# Fitting an antibody to ribosomal protein bL21

A lone tryptophan, the only one in the target's sequence, sits on a strand at the site this antibody Fv faces. The target is bL21, a protein of the large ribosomal subunit, and the rest of the site mixes acidic and hydrophobic residues across strands and loops.

Target sequence: MYAVFQSGGKQHRVAEGQTVRLEKIEVAPGESVEFGDILMVSNGEDVKIGTPFVSGGKVTAEVVTHGRGEKVKIVKFRRRKHSRTQMGHRQWFTEVKITGISA

Starting design: VH: QVQLQQSGAELVRPGASVTLSCKASGYDFTKYYVHWVKQTPVHGLEWIGTISLKQGYRAYNQKFKGKAILTAGKSSSTAYMELRSLTSEDSAVYYCTGKQDDEEYWGQGTLVTVSA VL: DVVMTQTPLSLPVSLGDQASISCRSSQSLDESDGFTYLHWYLQKPGQSPNLLIYKVSNRASGVPDRFSGSGSGTDFTLKISRVEAEDLGVYFCSQNNKSPPTFGGGTKLEIK

This is the structural model for those sequences.
């Protein structure tokens, strides 16, 4: 079984147990979230397509962590000392684990 | 200037439902989120849940799941919370809050009184 | 749930005194993103809560520098270097590191 849901203007194809990265969600790790903007749900041979969203469709997930995208390392040179500053200035993301799909 | 304007006080009977509203000006619900918080003398401040229209999610404190239902209207810039099957335990001041950049904004609160 | 315990429950002061309010969490407030989402609020009589300090030590916009926050792990402190009349009310700490977000029981800062 898998679903495609819309979040943050992007579509995500997911199955239960899968971990996915989303645009940052303002919810603490360990909290359960419900996504209701479901574009489709497929359960083997049974496929439901939304117009635009599947009625009664829901994807539940648990927030695992928040983080930043890939860091850009910057090495700063100083006359008497060499100092290194590491900077990661990509968009924040939230990693969630899919716990359920229903329609 | 961001303002969150909440609906007026409610006096309701046990078993009824009520819907509270939180209208934003200067705050774009479609890019951000709204939290709802309950305040009572006994339990203090309690987070009820969060809604985001941009990201298409709702999150609920397990304690309030089934009690509270969060919705929002994009065109009206208004968040709503329905409280179901009211009891005296639901008598409280209810706040909506939201964050934009490093600023946090709170509505003025809505008093709900459940009385027979 | 993470329990946030504030001490004292009531803090009588004279204007101009230094005040110190403690907030202890039942679990360490560590986060994989490197932030501790420990916040302080002031609720003046008849008003909604207002953010004072976010992420342990950062003053919210318009908050005087007589307010400072510190701490790590399970132990956090709000200090007011010189209490003014406008500082009176109930102070709450909160955490948003672990689900669900929770608040302390409050500390009433009052005269005498």

Every structure and binding outcome here comes from computation, and none has been measured. H: and L: mark the antibody's heavy and light chains, unprefixed residues belong to the target, and numbering runs sequentially along each chain. Each design modifies the current lead, initially the starting design, and is compared with it.

## H:D101G

H:Asp101, in CDR-H3, has no steady contact with the target. Replacing it with glycine leaves predicted affinity about the same, and the lead stays. Glycine makes no steady contact either, so this side chain seems to contribute little here.

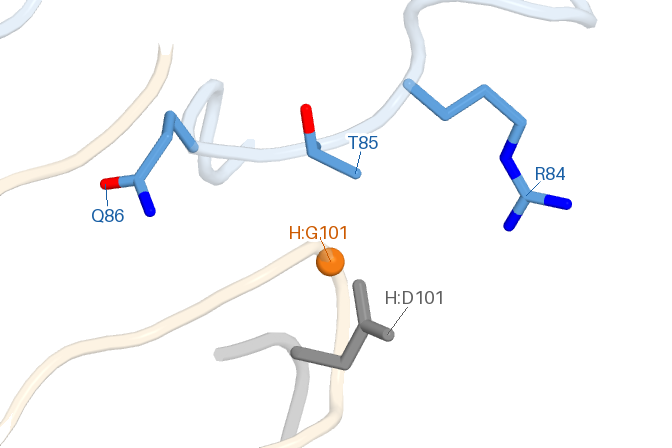
H:D101G with Arg84, Thr85 and Gln86, showing the old side chain in gray, the new in orange and target residues in blue. Each close-up shows one of several predicted models, with close polar atoms joined by dashes; the discussion ignores those that don't recur across predictions.

## L:D33L

In CDR-L1, L:Asp33 rests against Trp92. Leucine here brings a predicted loss. Although a hydrophobic side chain might seem a natural partner for tryptophan, it finds no steady contact, and the backbone hydrogen bond between H:Lys54 and Gly8 also disappears. The loop may prefer a polar residue at this spot.

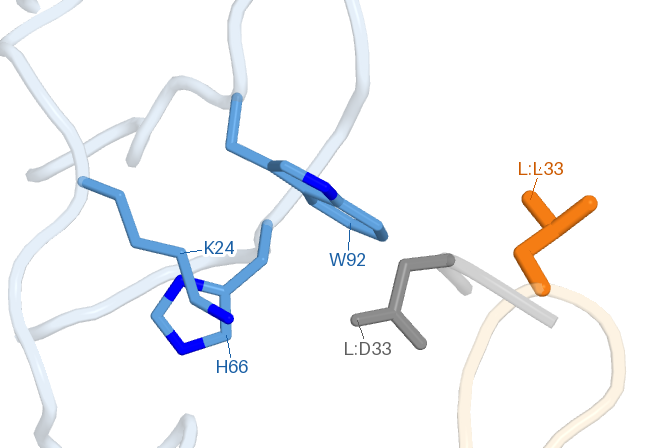
L:D33L with Lys24, His66 and Trp92.

## L:Y37L

L:Tyr37, also in CDR-L1, just grazes Lys24. With leucine, predicted affinity is essentially unchanged, so tyrosine stays. Leucine has no steady contact, and L:Asp33 slips off Trp92, suggesting that neither contact is essential.

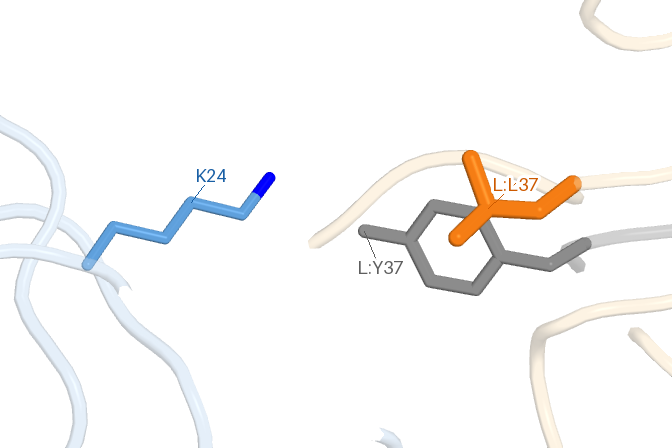
L:Y37L with Lys24.

## H:R58G

H:Arg58, in CDR-H2, forms a backbone-to-backbone hydrogen bond with Glu34. Predicted affinity is lower with glycine. The bond survives and H:Tyr57 even gains packing against Val33, so the contacts do not explain the loss. Glycine may loosen the backbone, or the positive charge may help near this acidic surface.

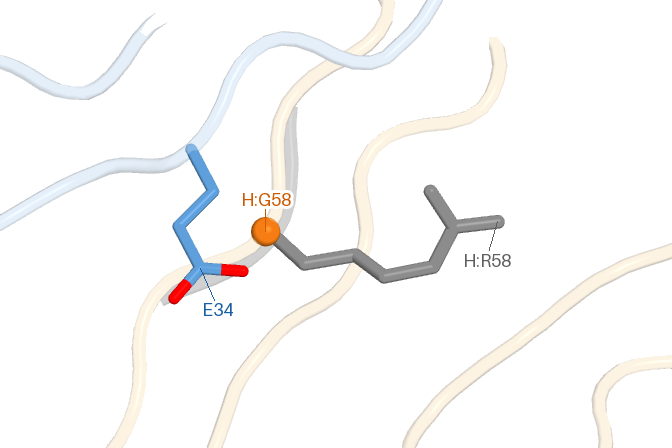
H:R58G with Glu34.

## L:E31Y/L:D33A/L:N97K

L:Glu31 brushes Pro29 and His66, L:Asp33 leans on Trp92, and L:Asn97 in CDR-L3 skims Ala28 and Pro29. Changing them to tyrosine, alanine and lysine gives a predicted loss.

The tyrosine packs against His66 and hydrogen-bonds to its backbone, the alanine has no steady contact, and the lysine remains peripheral. Removing L:Asp33 may again be costly, but its effect cannot be separated from the others.

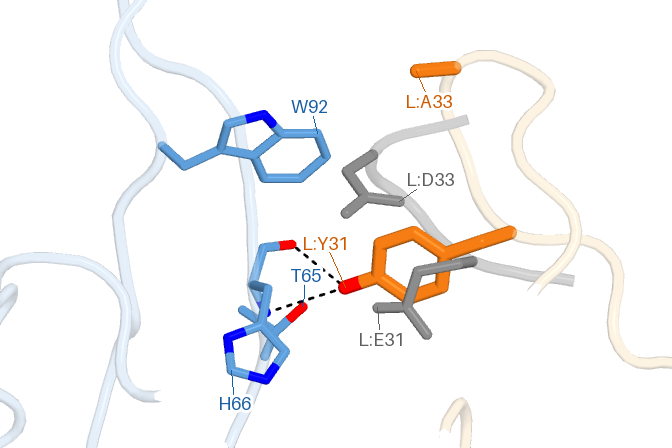
L:E31Y and L:D33A with Thr65, His66 and Trp92, the old binder laid onto the new pose.

## H:H35F/H:G56N/L:S32D

H:His35 in CDR-H1 has no steady contact, H:Gly56 in CDR-H2 pairs its backbone with Gly36, and L:Ser32 hydrogen-bonds to the backbone of His66. With phenylalanine, asparagine and aspartate in their places, predicted affinity is lower.

The phenylalanine only grazes Glu26, while the asparagine trades the Gly36 bond for packing and hydrogen bonding with Asp37. The aspartate lets go of His66, and H:Lys54 loses its bond to Gly8. No single substitution can be blamed.

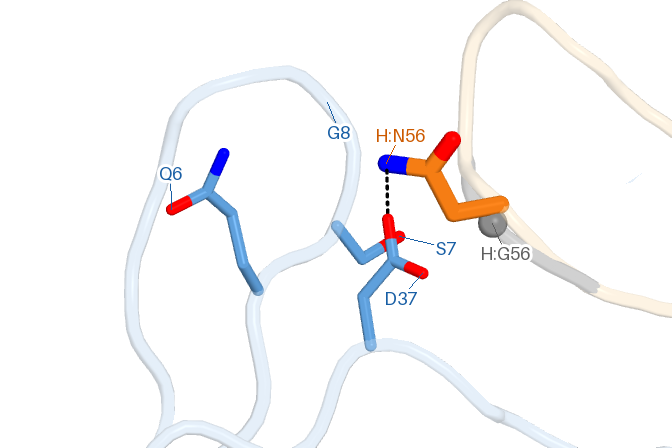
H:G56N with Gln6, Ser7, Gly8 and Asp37.

## L:S99D

L:Ser99, in CDR-L3, sits against Gly30 and Glu31 and hydrogen-bonds to the latter. Aspartate causes a large predicted loss, with no reliable placement of the antibody on the target. A bigger, negatively charged side chain beside Glu31 plausibly suffers both crowding and repulsion.

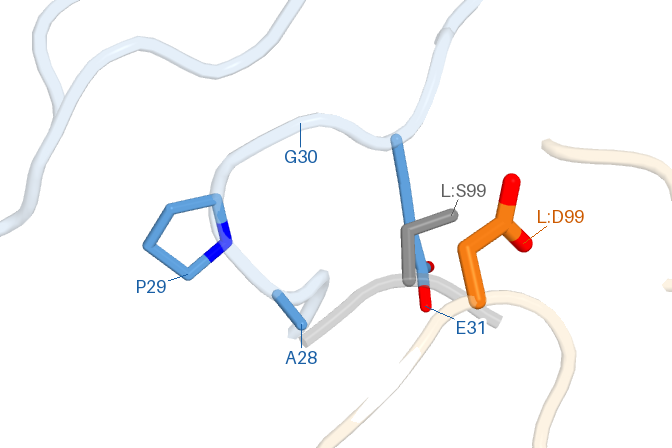
L:S99D with Ala28, Pro29, Gly30 and Glu31.

## H:G56K/L:E31M/L:S99H

This design puts lysine at H:Gly56, the backbone partner of Gly36, methionine at L:Glu31, on the fringe of Pro29 and His66, and histidine at L:Ser99, against Gly30 and Glu31. Predicted affinity is far lower. The modelled complex is too uncertain to read contacts from. Added bulk at H:56 or L:99 could be responsible, though neither is isolated.

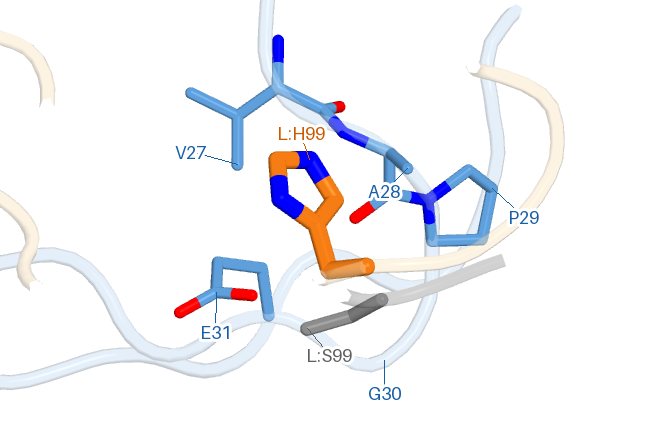
L:S99H with target residues Val27 through Glu31, the variant laid onto the earlier design's pose.

## L:S99V

Valine replaces L:Ser99 and the hydroxyl it offers beside Gly30 and Glu31. The result is a large predicted loss, again without a dependable binding arrangement. Valine is uncharged, so repulsion cannot be the whole story at this position. Its branched side chain may simply need too much room.

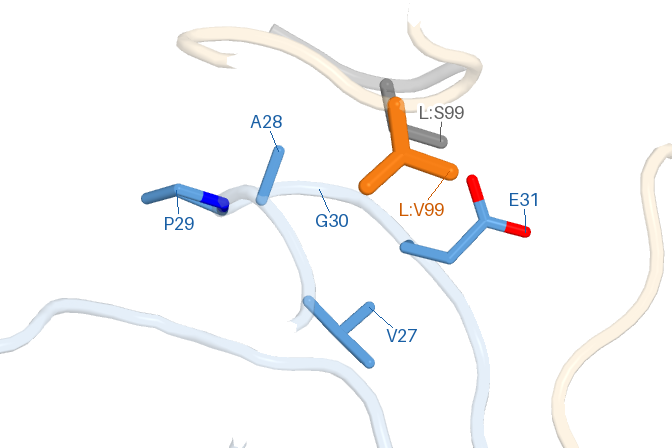
L:S99V with target residues Val27 through Glu31, the variant laid onto the earlier design's pose.

## H:Y33V

H:Tyr33, in CDR-H1, lies against Glu26. With valine, predicted affinity is higher, and this design becomes the current lead.

Valine still touches Glu26, and H:Ala59 gains packing against the target's Val33, while H:Tyr57 leaves Val27 and L:Asp33 leaves Trp92. Removing the large ring may let the heavy chain settle more comfortably.

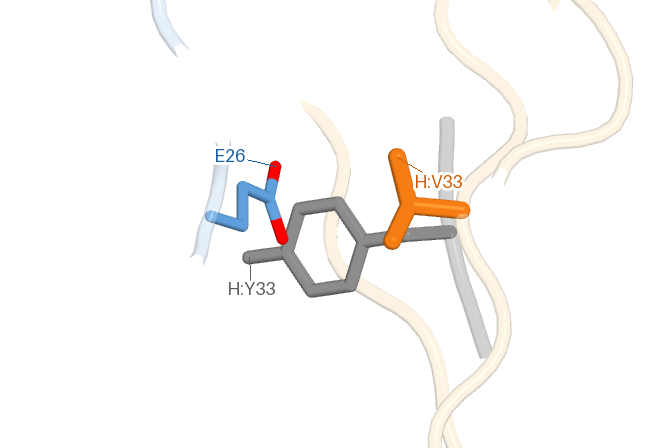
H:Y33V with Glu26.

## H:G56A

H:Gly56 meets the target through its backbone bond with Gly36. Adding a methyl group yields a predicted gain, and alanine joins H:Val33 in the current lead.

Alanine keeps the bond and packs against Asp37. Elsewhere, H:Tyr57 reaches the target's Val33 and L:Asp33 returns to Trp92. The methyl probably fills a small gap and may steady the loop.

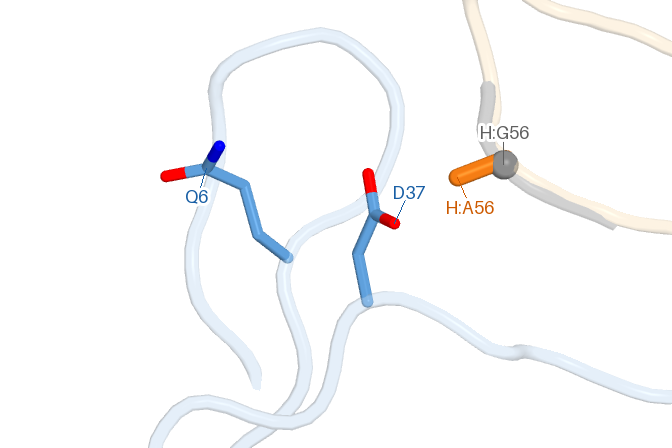
H:G56A with Gln6 and Asp37.

## L:S99N

In the current lead, L:Ser99 pairs its backbone with Pro29 alongside its contacts with Gly30 and Glu31. Predicted affinity is far lower with asparagine.

The new residue keeps all these contacts and adds a hydrogen bond to the Gly30 backbone. Farther away, H:Ala59 gains Val27, but H:Tyr57 leaves Val33 and the salt bridge from H:Lys65 to Glu34 breaks. The local contacts do not explain so large a drop; accommodating the bigger side chain may strain the wider fit.

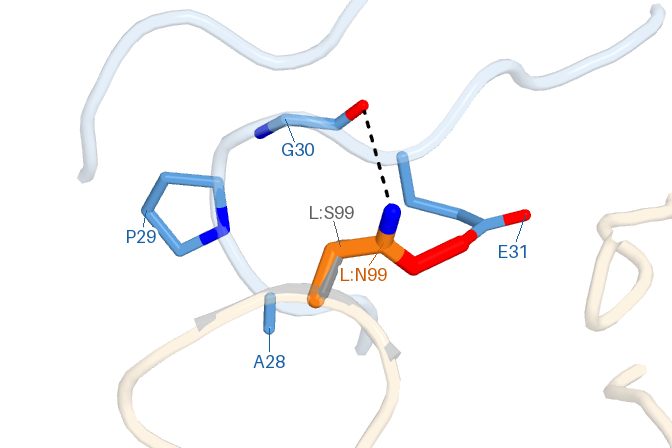
L:S99N with Ala28, Pro29, Gly30 and Glu31.

## H:V33Y/H:Q55Y/L:G34I

H:Val33, against Glu26, reverts to tyrosine. H:Gln55 in CDR-H2, which hydrogen-bonds to Ser7 and the backbones of Glu23 and Lys24, also becomes tyrosine, and L:Gly34, with no steady contact, becomes isoleucine. Together they produce a large predicted loss.

H:Tyr33 still touches Glu26. H:Tyr55 keeps the Ser7 bond but exchanges the others for packing on Gly8 and Ile25, while the isoleucine meets His66 and Trp92 and L:Asp33 leaves Trp92. Undoing an earlier predicted gain and giving up polar contacts may both contribute.

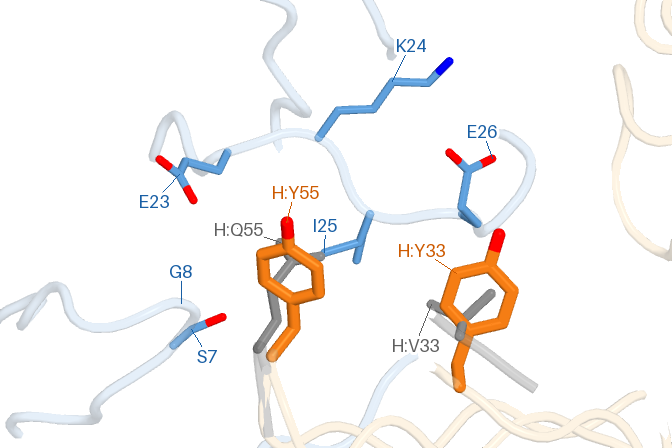
H:Q55Y and H:V33Y with Ser7, Gly8, Glu23, Lys24, Ile25 and Glu26.

## L:N96S

L:Asn96, in CDR-L3, makes only glancing contact with Ala28. Serine leaves predicted affinity about level and is not carried forward. It touches Ala28 just as lightly, as one might expect at the edge of an interface.

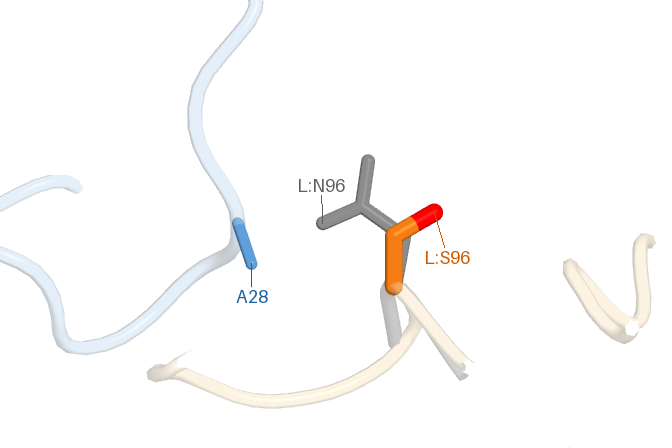
L:N96S with Ala28.

## H:R58K

Lysine takes the place of H:Arg58, the backbone partner of Glu34. Predicted affinity holds steady, so arginine remains.

The backbone bond persists, although the H:Ala56 bond to Gly36 and the H:Lys65 salt bridge to Glu34 are lost. Since glycine fared worse, this position seems to benefit from a side chain, perhaps specifically a basic one.

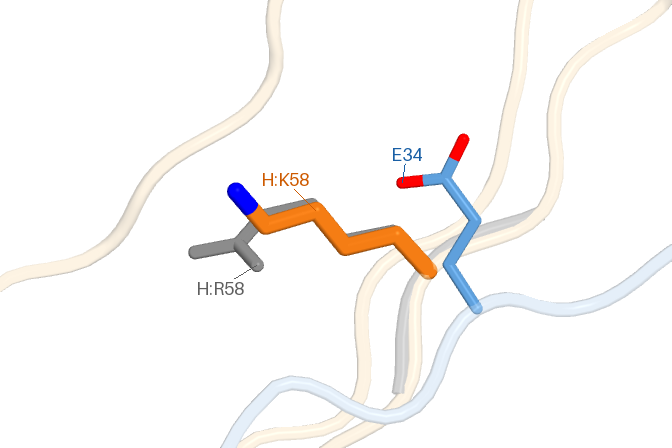
H:R58K with Glu34.

## H:Q55R

H:Gln55, bonded to Ser7 and the backbones of Glu23 and Lys24, becomes arginine. The predicted loss is large.

Arginine keeps the Ser7 and Lys24 bonds and replaces the bond to the Glu23 backbone with a salt bridge to that residue. These contacts look favorable and do not account for the outcome. The site may suit glutamine's compact, neutral amide better than a larger group.

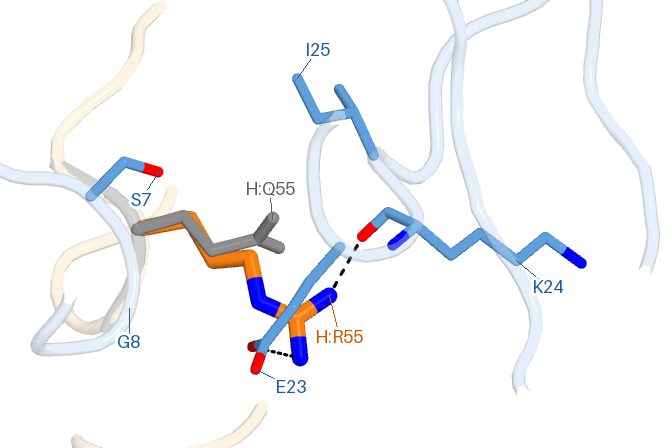
H:Q55R with Ser7, Gly8, Glu23, Lys24 and Ile25.

## H:T50Q/H:A56S/L:S99G

H:Thr50 in CDR-H2 rests on Val27, H:Ala56 contacts Gly36 and Asp37, and L:Ser99 lies along Pro29, Gly30 and Glu31. With glutamine, serine and glycine in their places, predicted affinity is higher, making this the current lead.

The glutamine hydrogen-bonds to the Glu26 backbone, which H:Tyr57 releases. The serine gives up Gly36 but packs and hydrogen-bonds with Asp37, and the glycine keeps only the backbone bond to Pro29. H:Gln55 gains packing on Ile25, and H:Tyr57 and H:Ala59 on Val27, while H:Val33 leaves Glu26 and H:Lys54 loses Gly8.

Credit belongs to the combination, but serine's bond to Glu31 appears dispensable here, consistent with size mattering most at L:99.

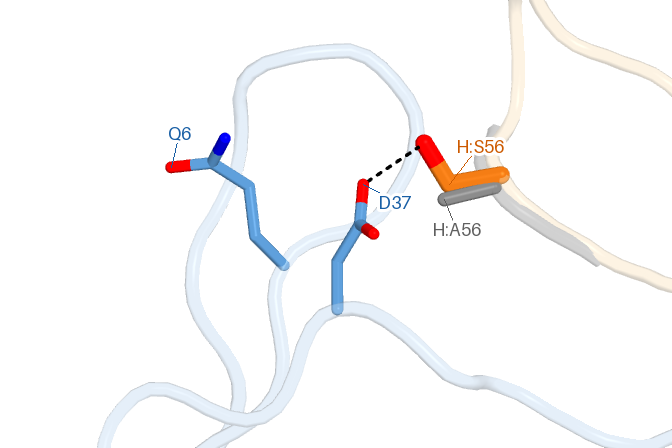
H:A56S with Gln6 and Asp37.

## L:G99A

L:Gly99 holds Pro29 through its backbone alone. Alanine makes no appreciable difference to predicted affinity, so glycine stays. The backbone bond remains and the methyl restores packing against Gly30 and Glu31, suggesting there is room for a very small side chain but little reward for it.

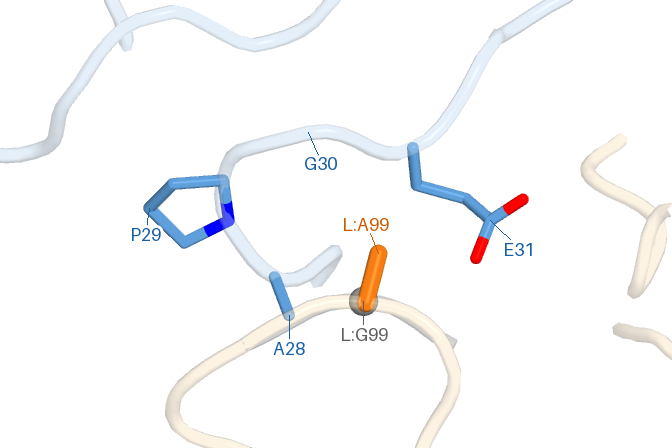
L:G99A with Ala28, Pro29, Gly30 and Glu31.

## The resulting antibody

The best design overall carries H:Y33V/H:T50Q/H:G56S/L:S99G. Its predicted affinity is far higher than the starting design's, and its interface is modelled with confidence.

Final design: VH: QVQLQQSGAELVRPGASVTLSCKASGYDFTKYVVHWVKQTPVHGLEWIGQISLKQSYRAYNQKFKGKAILTAGKSSSTAYMELRSLTSEDSAVYYCTGKQDDEEYWGQGTLVTVSA VL: DVVMTQTPLSLPVSLGDQASISCRSSQSLDESDGFTYLHWYLQKPGQSPNLLIYKVSNRASGVPDRFSGSGSGTDFTLKISRVEAEDLGVYFCSQNNKGPPTFGGGTKLEIK

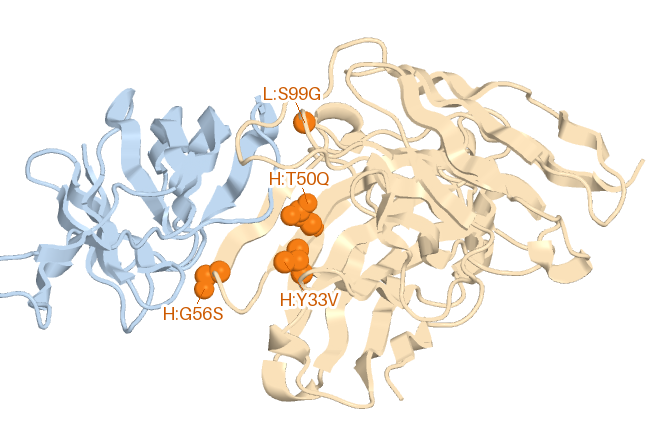
The whole final complex, with the target in pale blue, the binder in pale orange and side chains that differ from the start as orange spheres.

## What bL21 wants from a binder

CDR-H2 carries much of the modelled interface. H:Tyr57 and H:Ala59 cover a hydrophobic patch formed by Ile25, Val27, Val33 and Phe35. Around it, H:Gln50 bonds to the Glu26 backbone, H:Gln55 to Ser7 and the Lys24 backbone, H:Ser56 to Asp37, and H:Arg58 to the Glu34 backbone. The predictions favor glutamine at H:55, a small alanine or serine at H:56, arginine or lysine at H:58, and valine over tyrosine at H:33.

On the light chain, L:Phe35 and L:Asp33 meet Trp92, L:Asp33 and L:Tyr37 make polar contacts with Lys24, and L:Pro100 rests on Glu31. The predictions favor keeping aspartate at L:33 and a tiny residue at L:99, where glycine, alanine or serine can lie against the loop at Pro29.

They disfavor anything larger than serine at L:99, arginine and possibly tyrosine at H:55, glycine at H:58 and leucine at L:33. On this surface, a side chain that fits the available space tends to do more for predicted affinity than one that adds a hydrogen bond or salt bridge at the price of bulk.